Biochemist: The target is a DUF5082 domain-containing protein from Clonostachys: MASITQLQYTEQRLAEEIQTTENTMAESVRRRKKLNEDFWPRYAQMGRHTDAAQQAKQQFQDDLHRMIEVEVLMKKRKTKLDAELANVRIQLDFLQ

The starting antibody Fv, numbered sequentially along each chain, is: VH: EVQLQQSGAELVRPGALVKLSCKASGFIFEGDMLHWVKQRPEQGLELIGWIFPGNDDAIYDPKFQDKASITADTSSNTAYLQLSSLTSEDTAVYYCARTPGNEHRYWGQGTTLTVSS VL: DIKMTQSPSSMSASLGESVTITCKASRDVKLFVSWYQQKPWKSPKTLIYYTVLLEDGVPSRFSGSGSGQDYSLTISSLESDDTATYYCLQNYNDSWTFGSGTKLELK

Here is the predicted structure of the unmutated complex.
């Protein structure tokens, strides 16, 4: 069984990791919104049946896909970290 | 706050033409896509098409290419769906929907169109 | 054109249960799948976008998953307010395609 001191250290580390994960997610959301805001007006002004427009849309979808993959990974990481922190806090409440 | 206020119910005869409207407020109308969606009774949802307001080039699902005309008037922040050569198959609820940056979707309240002889 | 095959078409479940609704795309839609809830006489309400991202104000008991051609919506801890029809949508290409819907009723 971990000591109170060990649990308090773990609590602080998890809280910091959660904050870093949240910051990463927020930046990815900001970048994804910017990508959408820049692309759709440009696409609307292109000839949508042209090769150039189709290539631009494919590149946009590929970029967006990569950003979504990052967000999915960060969401899974945050869920895991939140569960670990909750467990540590339950143990601390039991021992104190 | 984003609002999409659609025009009232329509009862029309076969062969007629109807123009439905969707008035937008609470956002920059020219900065987003606006979509039209059809829902028949006991049926699912079907995309009709979409427009980027301020651009005359609407995009249509192939099933609606010869049925629908989508336009927008940026001076009144209103999008329109015109349906021609109406038949009983056009009896449906029609929704407009907005997707700012393809993230949050806001739906109008729907307009019921009944085509009856 | 991309087809979205949604199943089941209807289901009944009890309060507190978990249910899963599936959609299969006719080709890879690269996570561009959204899920909607529609109650009688109401417009659709967005639940999930980009396969996994929860719309603001939607309870966390709603979750999405999937990749490639196979996508699902899971509703845990069912409440009576969850009685509705649920639709998936692919928005990978210009020609959006909805699933045929799943009518969920609570016993």
């Amino acid at each position: 069984m971990a000591s109170i001191t060990q649990l308090q250290y773990t609590e602080q580390r998890l809280a910091e990791e959660i904050q870093t994960t949240e910051n990463t997610m927020a930046e990815s959301v900001r970048r994804r919104k910017k990508l959408n805001e820049d692309f759709w007006p440009r696409y609307a002004q292109m000839g949508r049946h042209t090769d150039a427009a189709q290539q631009a849309k494919q590149q946009f979808q590929d970029d967006l896909h990569r950003m979504i993959e990052v967000e999915v990974l960060m969401k899974k990481r945050k869920t895991k970290l939140d569960a670990e922190l909750a467990n540590v806090r339950i143990q601390l409440d039991f021992l104190q | 706050e984003v609002q999409l206020q659609q025009s009232g119910a329509e009862l029309v005869r076969p062969g007629a033409l109807v123009k439905l409207s969707c008035k937008a407020s609470g956002f920059i109308f020219e900065g987003d896509m606006l979509h039209w969606v059809k829902q028949r009774p006991e049926q699912g949802l079907e995309l009709i098409g979409w427009i980027f307001p301020g651009n005359d080039d609407a995009i249509y699902d192939p099933k609606f290419q010869d049925k629908a005309s989508i336009t927008a008037d940026t001076s009144s922040n209103t999008a329109y769906l015109q349906l021609s050569s109406l038949t009983s198959e056009d009896t449906a609820v029609y929704y407009c929907a907005r997707t700012p940056g393809n993230e949050h979707r806001y739906w109008g309240q729907g307009t019921t169109l009944t085509v009856s002889s | 054109d991309i087809k979205m095959t949604q199943s089941p078409s209807s289901m009944s479940a009890s309060l507190g249960e978990s249910v899963t609704i599936t959609c299969k795309a006719s080709r890879d839609v690269k996570l561009f799948v959204s899920w909607y809830q529609q109650k009688p006489w109401k417009s659709p309400k967005t639940l999930i976008y980009y396969t996994v991202l929860l719309e603001d104000g939607v309870p966390s008991r709603f979750s999405g998953s999937g990749s490639g051609q196979d996508y699902s919506l899971t509703i845990s801890s069912l409440e009576s307010d969850d009685t509705a029809t649920y639709y998936c949508l692919q928005n990978y290409n210009d020609s959006w395609t909805f699933g045929s819907g799943t009518k969920l009723e609570l016993k």

Structural biologist: All structures and binding effects here are computed predictions, not measurements.

Biochemist: Do heavy-chain p.Asp57Glu and light-chain p.Tyr49Gln, p.Val52Ala and p.Tyr92Trp improve affinity?

Structural biologist: Yes, predicted affinity is far better, making this the parent. Light-chain Trp92 keeps tyrosine's contacts with target Gln61, while heavy-chain Glu57 still touches target Arg48 but loses the salt bridge. Light-chain positions 49 and 52 shed contact, so the gain has no obvious source.

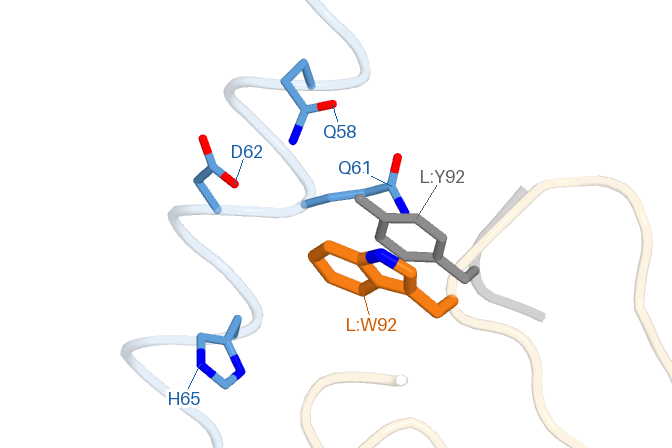
Light-chain p.Tyr92Trp near target Gln61 and His65, with old side chains gray, new ones orange and target residues blue. In every panel, a dashed line is a polar contact in that particular model; only those that persist from model to model count as bonds in the text.

Biochemist: How does binding shift with heavy-chain p.Asn55Met and light-chain p.Phe32Asp?

Structural biologist: Sharply downward in the prediction, with no reliable placement on the target. In the parent, heavy-chain Asn55 hydrogen-bonds to target Ala44's backbone, and light-chain Phe32 rests against target Leu64, His65 and Ile68. Methionine lacks that amide, and aspartate probably suits the largely hydrophobic patch poorly.

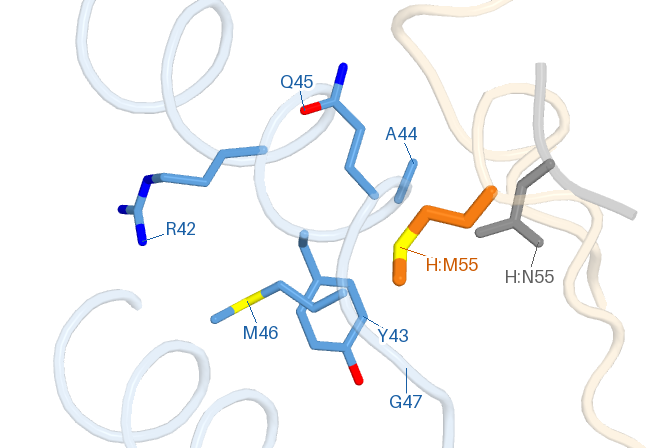
Heavy-chain p.Asn55Met, overlaid on the parent's pose, near target Tyr43, Ala44 and Gln45.

Biochemist: Would heavy-chain p.Glu30Ile and p.Gly101Asn make the binder better?

Structural biologist: Probably, yes, and both carry forward. In CDR-H3, Asn101 settles against target Asn36 and Glu37, whereas glycine only grazed the surface. That polar pairing may help; position 30 makes no lasting contact before or after.

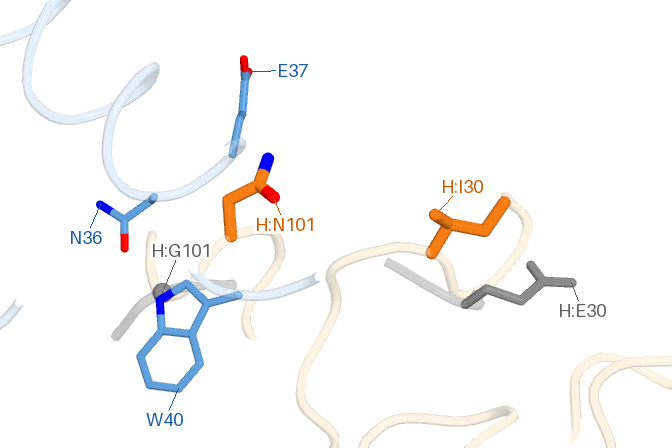
Heavy-chain p.Gly101Asn and p.Glu30Ile with target Asn36, Glu37 and Trp40.

Biochemist: Are heavy-chain p.Trp50Arg and p.His104Gly enhancing, neutral or detrimental?

Structural biologist: Enhancing, as modelled, so this becomes the parent. Neither old residue held a steady contact, and Arg50 brings a like charge near target Lys57. The benefit may be indirect, as heavy-chain Asn55 trades its hydrogen bond to target Ala44 for a backbone one with Arg48.

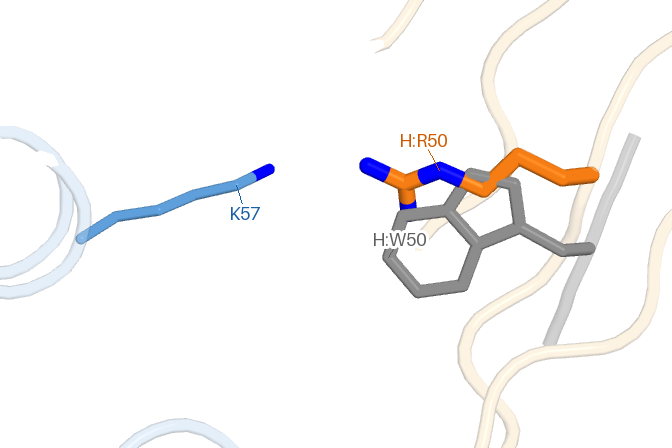
Heavy-chain p.Trp50Arg near target Lys57.

Biochemist: Keep or cut heavy-chain p.Arg50His and p.Asp56Gly with light-chain p.Ser95Pro and p.Trp96Glu?

Structural biologist: Keep; predicted binding improves, giving a new parent. Heavy-chain His50 plausibly relieves repulsion from target Lys57, and Gly56 preserves the backbone hydrogen bond to target Arg48. The light-chain positions stay clear of the target, though they could shape CDR-L3.

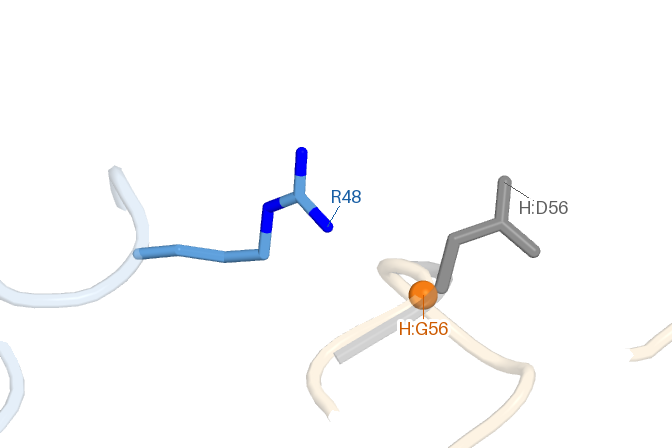
Heavy-chain p.Asp56Gly beside target Arg48.

Biochemist: Do heavy-chain p.Met33Asn and light-chain p.Leu31Tyr beat the parent's affinity?

Structural biologist: No, predicted affinity is about equal, so the parent stays. Light-chain Tyr31 gives up target Ile68 but reaches Val72 and hydrogen-bonds to Glu69. Heavy-chain Asn33 loses most of methionine's contact with target Trp40, so the effects may cancel.

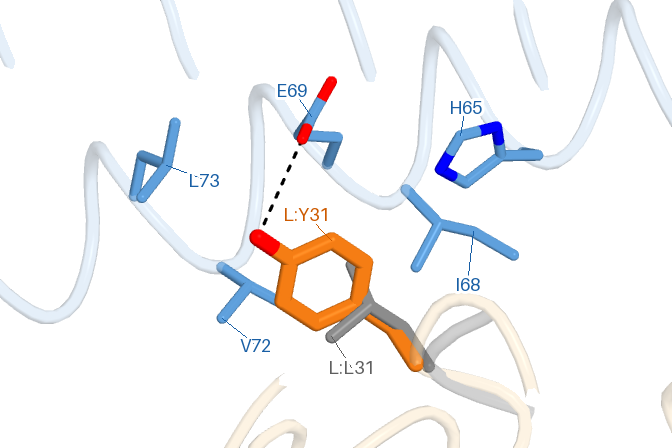
Light-chain p.Leu31Tyr near target His65, Ile68, Glu69 and Val72.

Biochemist: Which way does binding move with heavy-chain p.Ile30Val and light-chain p.Phe32Val, p.Leu54Glu and p.Trp92Lys?

Structural biologist: Downward, by prediction. Light-chain Val32 and Lys92 lose the aromatic rings' hold on target Gln61, Leu64, His65 and Ile68. Heavy-chain Ile30 by now touches target Pro41 and Ala44; valine reaches only Pro41. Light-chain Glu54's new salt bridge with target Lys75 apparently cannot compensate.

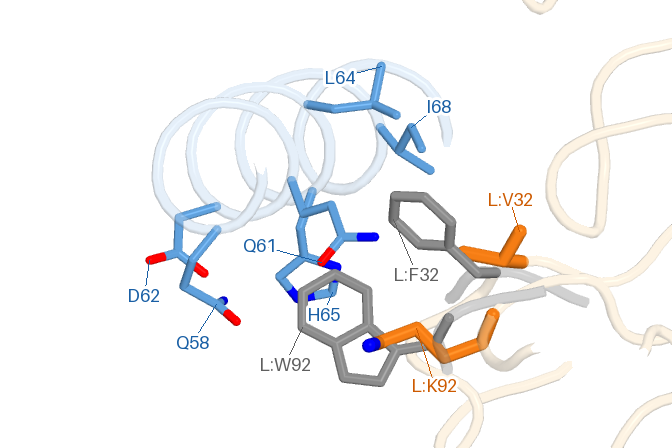
Light-chain p.Trp92Lys and p.Phe32Val near target Gln61, Leu64, His65 and Ile68.

Biochemist: Would heavy-chain p.Asn102Leu and light-chain p.Leu53Thr help?

Structural biologist: Probably not; predicted binding looks unchanged, and neither is kept. Heavy-chain Leu102 retains target Trp40 and adds Phe60, a sensible hydrophobic match. However, light-chain Thr53 draws back from target Glu71, and light-chain Trp92 leaves target His65.

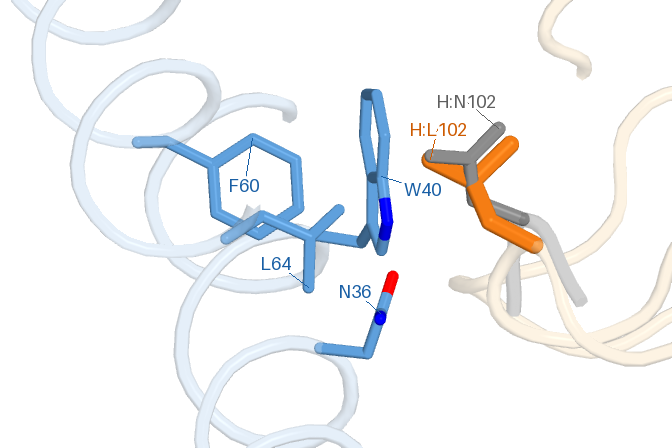
Heavy-chain p.Asn102Leu near target Trp40 and Phe60.

Biochemist: How would you classify heavy-chain p.Gly54Asn and p.Glu57Asp with light-chain p.Lys30Arg and p.Trp92Tyr?

Structural biologist: Detrimental in the model, despite salt bridges from heavy-chain Asp57 to target Arg48 and light-chain Arg30 to target Asp62. The shorter Asp57 loses glutamate's hydrogen bond to target Tyr43, heavy-chain Asn54 finds no partner, and light-chain Tyr92 misses target His65. Fit may matter more than charge pairing.

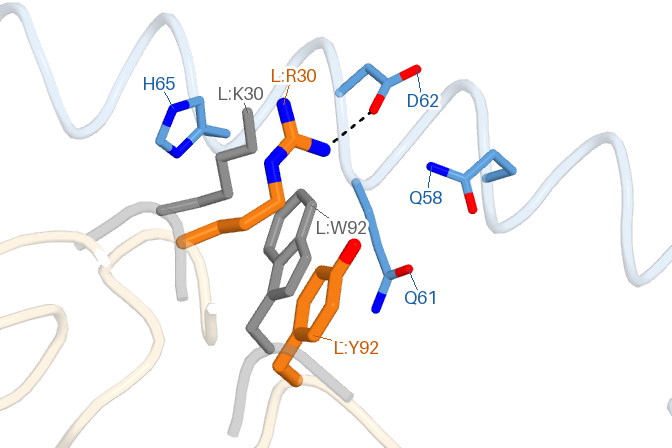
Light-chain p.Trp92Tyr and p.Lys30Arg near target Gln61, Asp62 and His65.

Biochemist: What is your call on heavy-chain p.Asn101Phe and light-chain p.Tyr50Arg?

Structural biologist: Cut; computed binding worsens. Heavy-chain Phe101 presses against target Asn36, Glu37 and Trp40, which the parent's asparagine only brushes. Light-chain Arg50 keeps target Ile68. The contacts leave the drop unexplained, though arginine may be unwelcome near target Arg32.

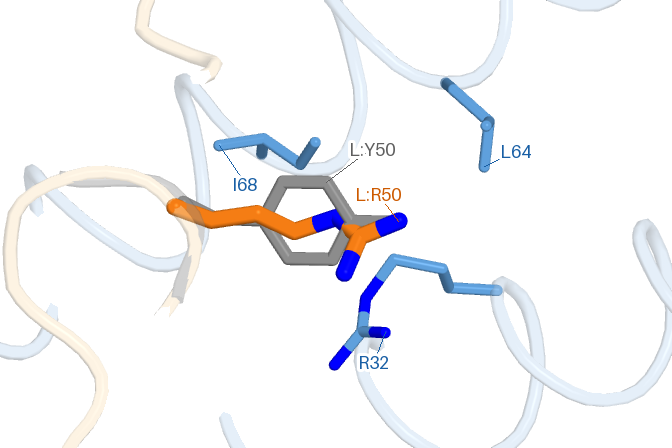
Light-chain p.Tyr50Arg near target Arg32, Leu64 and Ile68.

Biochemist: Do heavy-chain p.Asn55Ser and light-chain p.Lys30Arg give better affinity?

Structural biologist: No, predicted affinity is poorer. Light-chain Arg30 adds a hydrogen bond to target His65. Heavy-chain Ser55 bonds to target Ala44's backbone, but positions 55 and 56 lose their backbone bonds to target Arg48, suggesting that asparagine supports CDR-H2's shape.

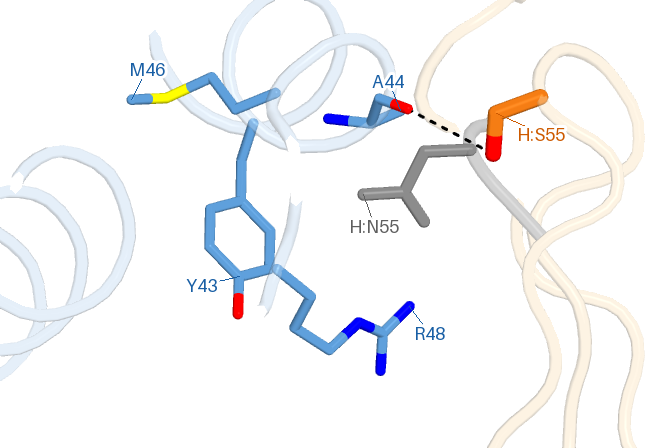
Heavy-chain p.Asn55Ser near target Tyr43, Ala44 and Arg48.

Biochemist: Does binding shift with heavy-chain p.Ile30Val, p.Asn55Gln and p.Glu57Trp plus light-chain p.Leu31Asn?

Structural biologist: It is predicted to fall steeply. Heavy-chain Trp57 spreads across target Tyr43, Ala44, Gly47 and Arg48, but Gln55 and Gly56 lack the parent's backbone bonds to Arg48, and Val30 slips off target Ala44. Light-chain Asn31 only skims target His65, Ile68 and Glu69, where leucine sat snugly.

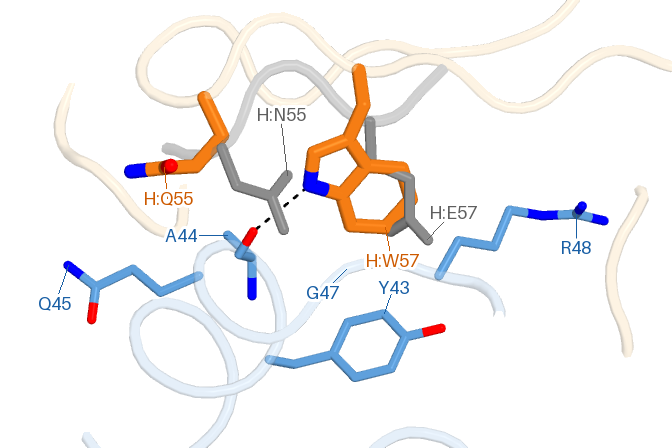
Heavy-chain p.Glu57Trp and p.Asn55Gln near target Tyr43, Ala44 and Arg48, with the parent overlaid on the variant's pose.

Biochemist: Would heavy-chain p.Phe52Tyr, p.Asn55Gly and p.Asn102Gln with light-chain p.Phe32Ile improve the binder?

Structural biologist: Probably not; the prediction is worse. Heavy-chain Tyr52 and Gln102 preserve their predecessors' contacts, including target Trp40. Likelier causes are heavy-chain Gly55, which releases target Arg48, and light-chain Ile32, which keeps target Leu64 but loses His65 and Ile68.

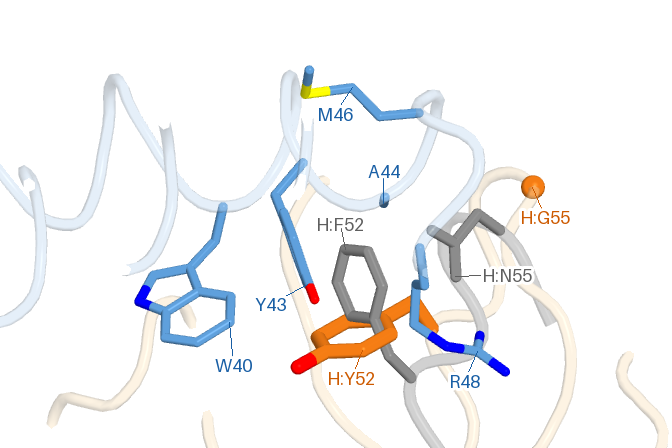
Heavy-chain p.Phe52Tyr and p.Asn55Gly near target Trp40, Tyr43, Ala44 and Arg48.

Biochemist: Enhancing, neutral or detrimental: heavy-chain p.Gly31Asp, p.Gly54Phe and p.Asn101Ile with light-chain p.Tyr50Phe?

Structural biologist: Predicted to be detrimental. Heavy-chain Asp31 and Ile101 both close in on target Trp40, and light-chain Phe50 adds target Leu64. Yet heavy-chain Phe54 gains nothing, and neighbouring Asn55 loses target Arg48, so replacing the glycines may disturb the loops.

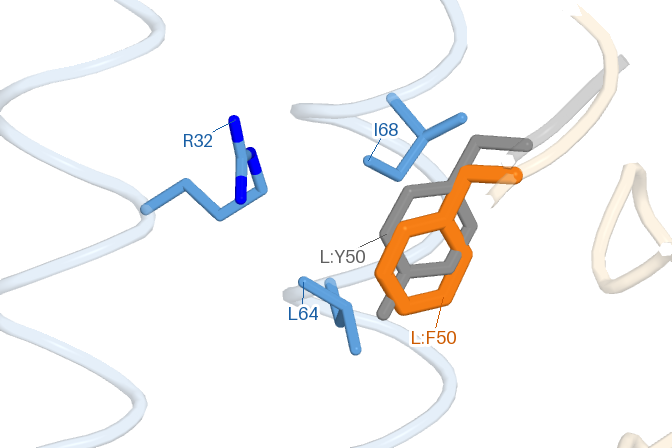
Light-chain p.Tyr50Phe near target Arg32, Leu64 and Ile68.

Biochemist: Keep, cut or indifferent on heavy-chain p.Gly54Leu and light-chain p.Lys30His?

Structural biologist: Cut; modelled binding weakens. Heavy-chain Leu54 reaches target Ala44 and Gln45, but Asn55 again loses target Arg48, suggesting little room for a side chain at 54. Light-chain His30 still touches target His65, without the backbone hydrogen bond.

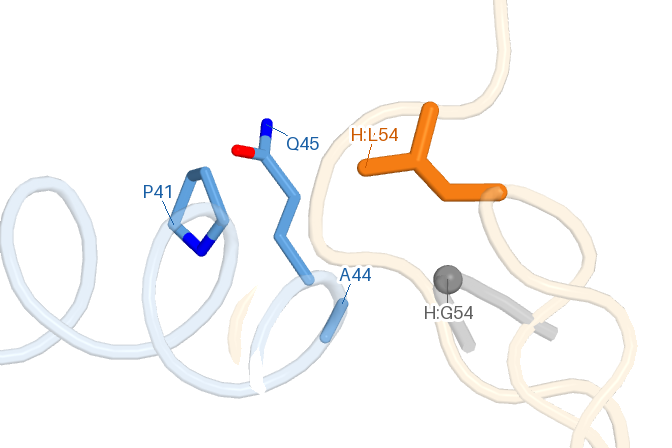
Heavy-chain p.Gly54Leu near target Pro41, Ala44 and Gln45.

Biochemist: Do heavy-chain p.Gly31Leu and light-chain p.Thr51Glu raise affinity?

Structural biologist: No, expected affinity is poorer. Heavy-chain Leu31 gains target Trp40 and Pro41, and light-chain Glu51 forms a salt bridge with target Lys76. But heavy-chain Ile30 loses target Ala44 and Glu57 loosens against target Tyr43, perhaps because the added bulk shifts the fit.

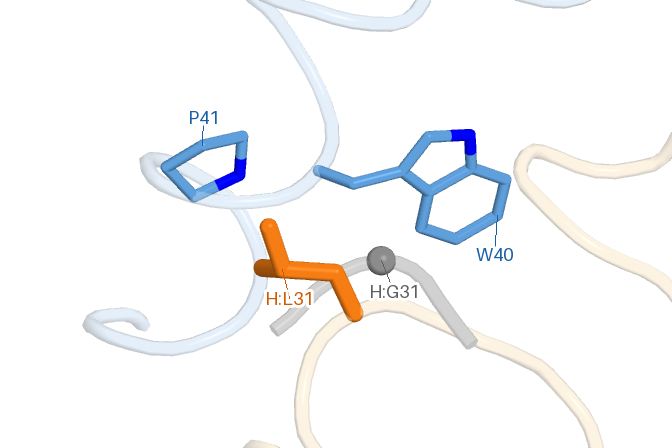
Heavy-chain p.Gly31Leu beside target Trp40 and Pro41.

Biochemist: Which design is best overall?

Structural biologist: The fifth variant, which has a confidently modelled interface and is predicted to bind far better than the start: VH: EVQLQQSGAELVRPGALVKLSCKASGFIFIGDMLHWVKQRPEQGLELIGHIFPGNGEAIYDPKFQDKASITADTSSNTAYLQLSSLTSEDTAVYYCARTPNNEGRYWGQGTTLTVSS VL: DIKMTQSPSSMSASLGESVTITCKASRDVKLFVSWYQQKPWKSPKTLIQYTALLEDGVPSRFSGSGSGQDYSLTISSLESDDTATYYCLQNWNDPETFGSGTKLELK

It carries heavy-chain p.Glu30Ile, p.Trp50His, p.Asp56Gly, p.Asp57Glu, p.Gly101Asn and p.His104Gly, and light-chain p.Tyr49Gln, p.Val52Ala, p.Tyr92Trp, p.Ser95Pro and p.Trp96Glu.

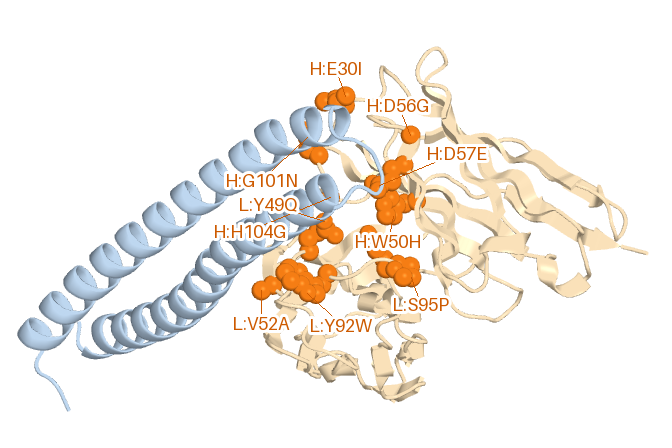
The final complex, with the target pale blue, the binder pale orange and side chains that differ from the start as orange spheres.

Biochemist: What does this target want from a binder?

Structural biologist: Substitutions always came in groups, so individual preferences are inferences. On the heavy chain, the predictions favor hydrophobic Ile30, Met33 and Phe52 around target Trp40, Pro41 and Ala44. They also favor Asn55 and Gly56 holding target Arg48 through backbone hydrogen bonds, with Glu57 reaching target Tyr43.

On the light chain, they favor aromatics at 32, 50 and 92 and a hydrophobic residue at 31, covering target Gln61, Leu64, His65 and Ile68, with Lys30 against target His65. Heavy-chain Glu103 and light-chain Asp94 supply salt bridges to target Arg32 and Lys57.

The predictions discourage replacing heavy-chain Gly31, Gly54 or Asn55, removing light-chain Phe32's ring, and trading close-fitting contacts for extra salt bridges.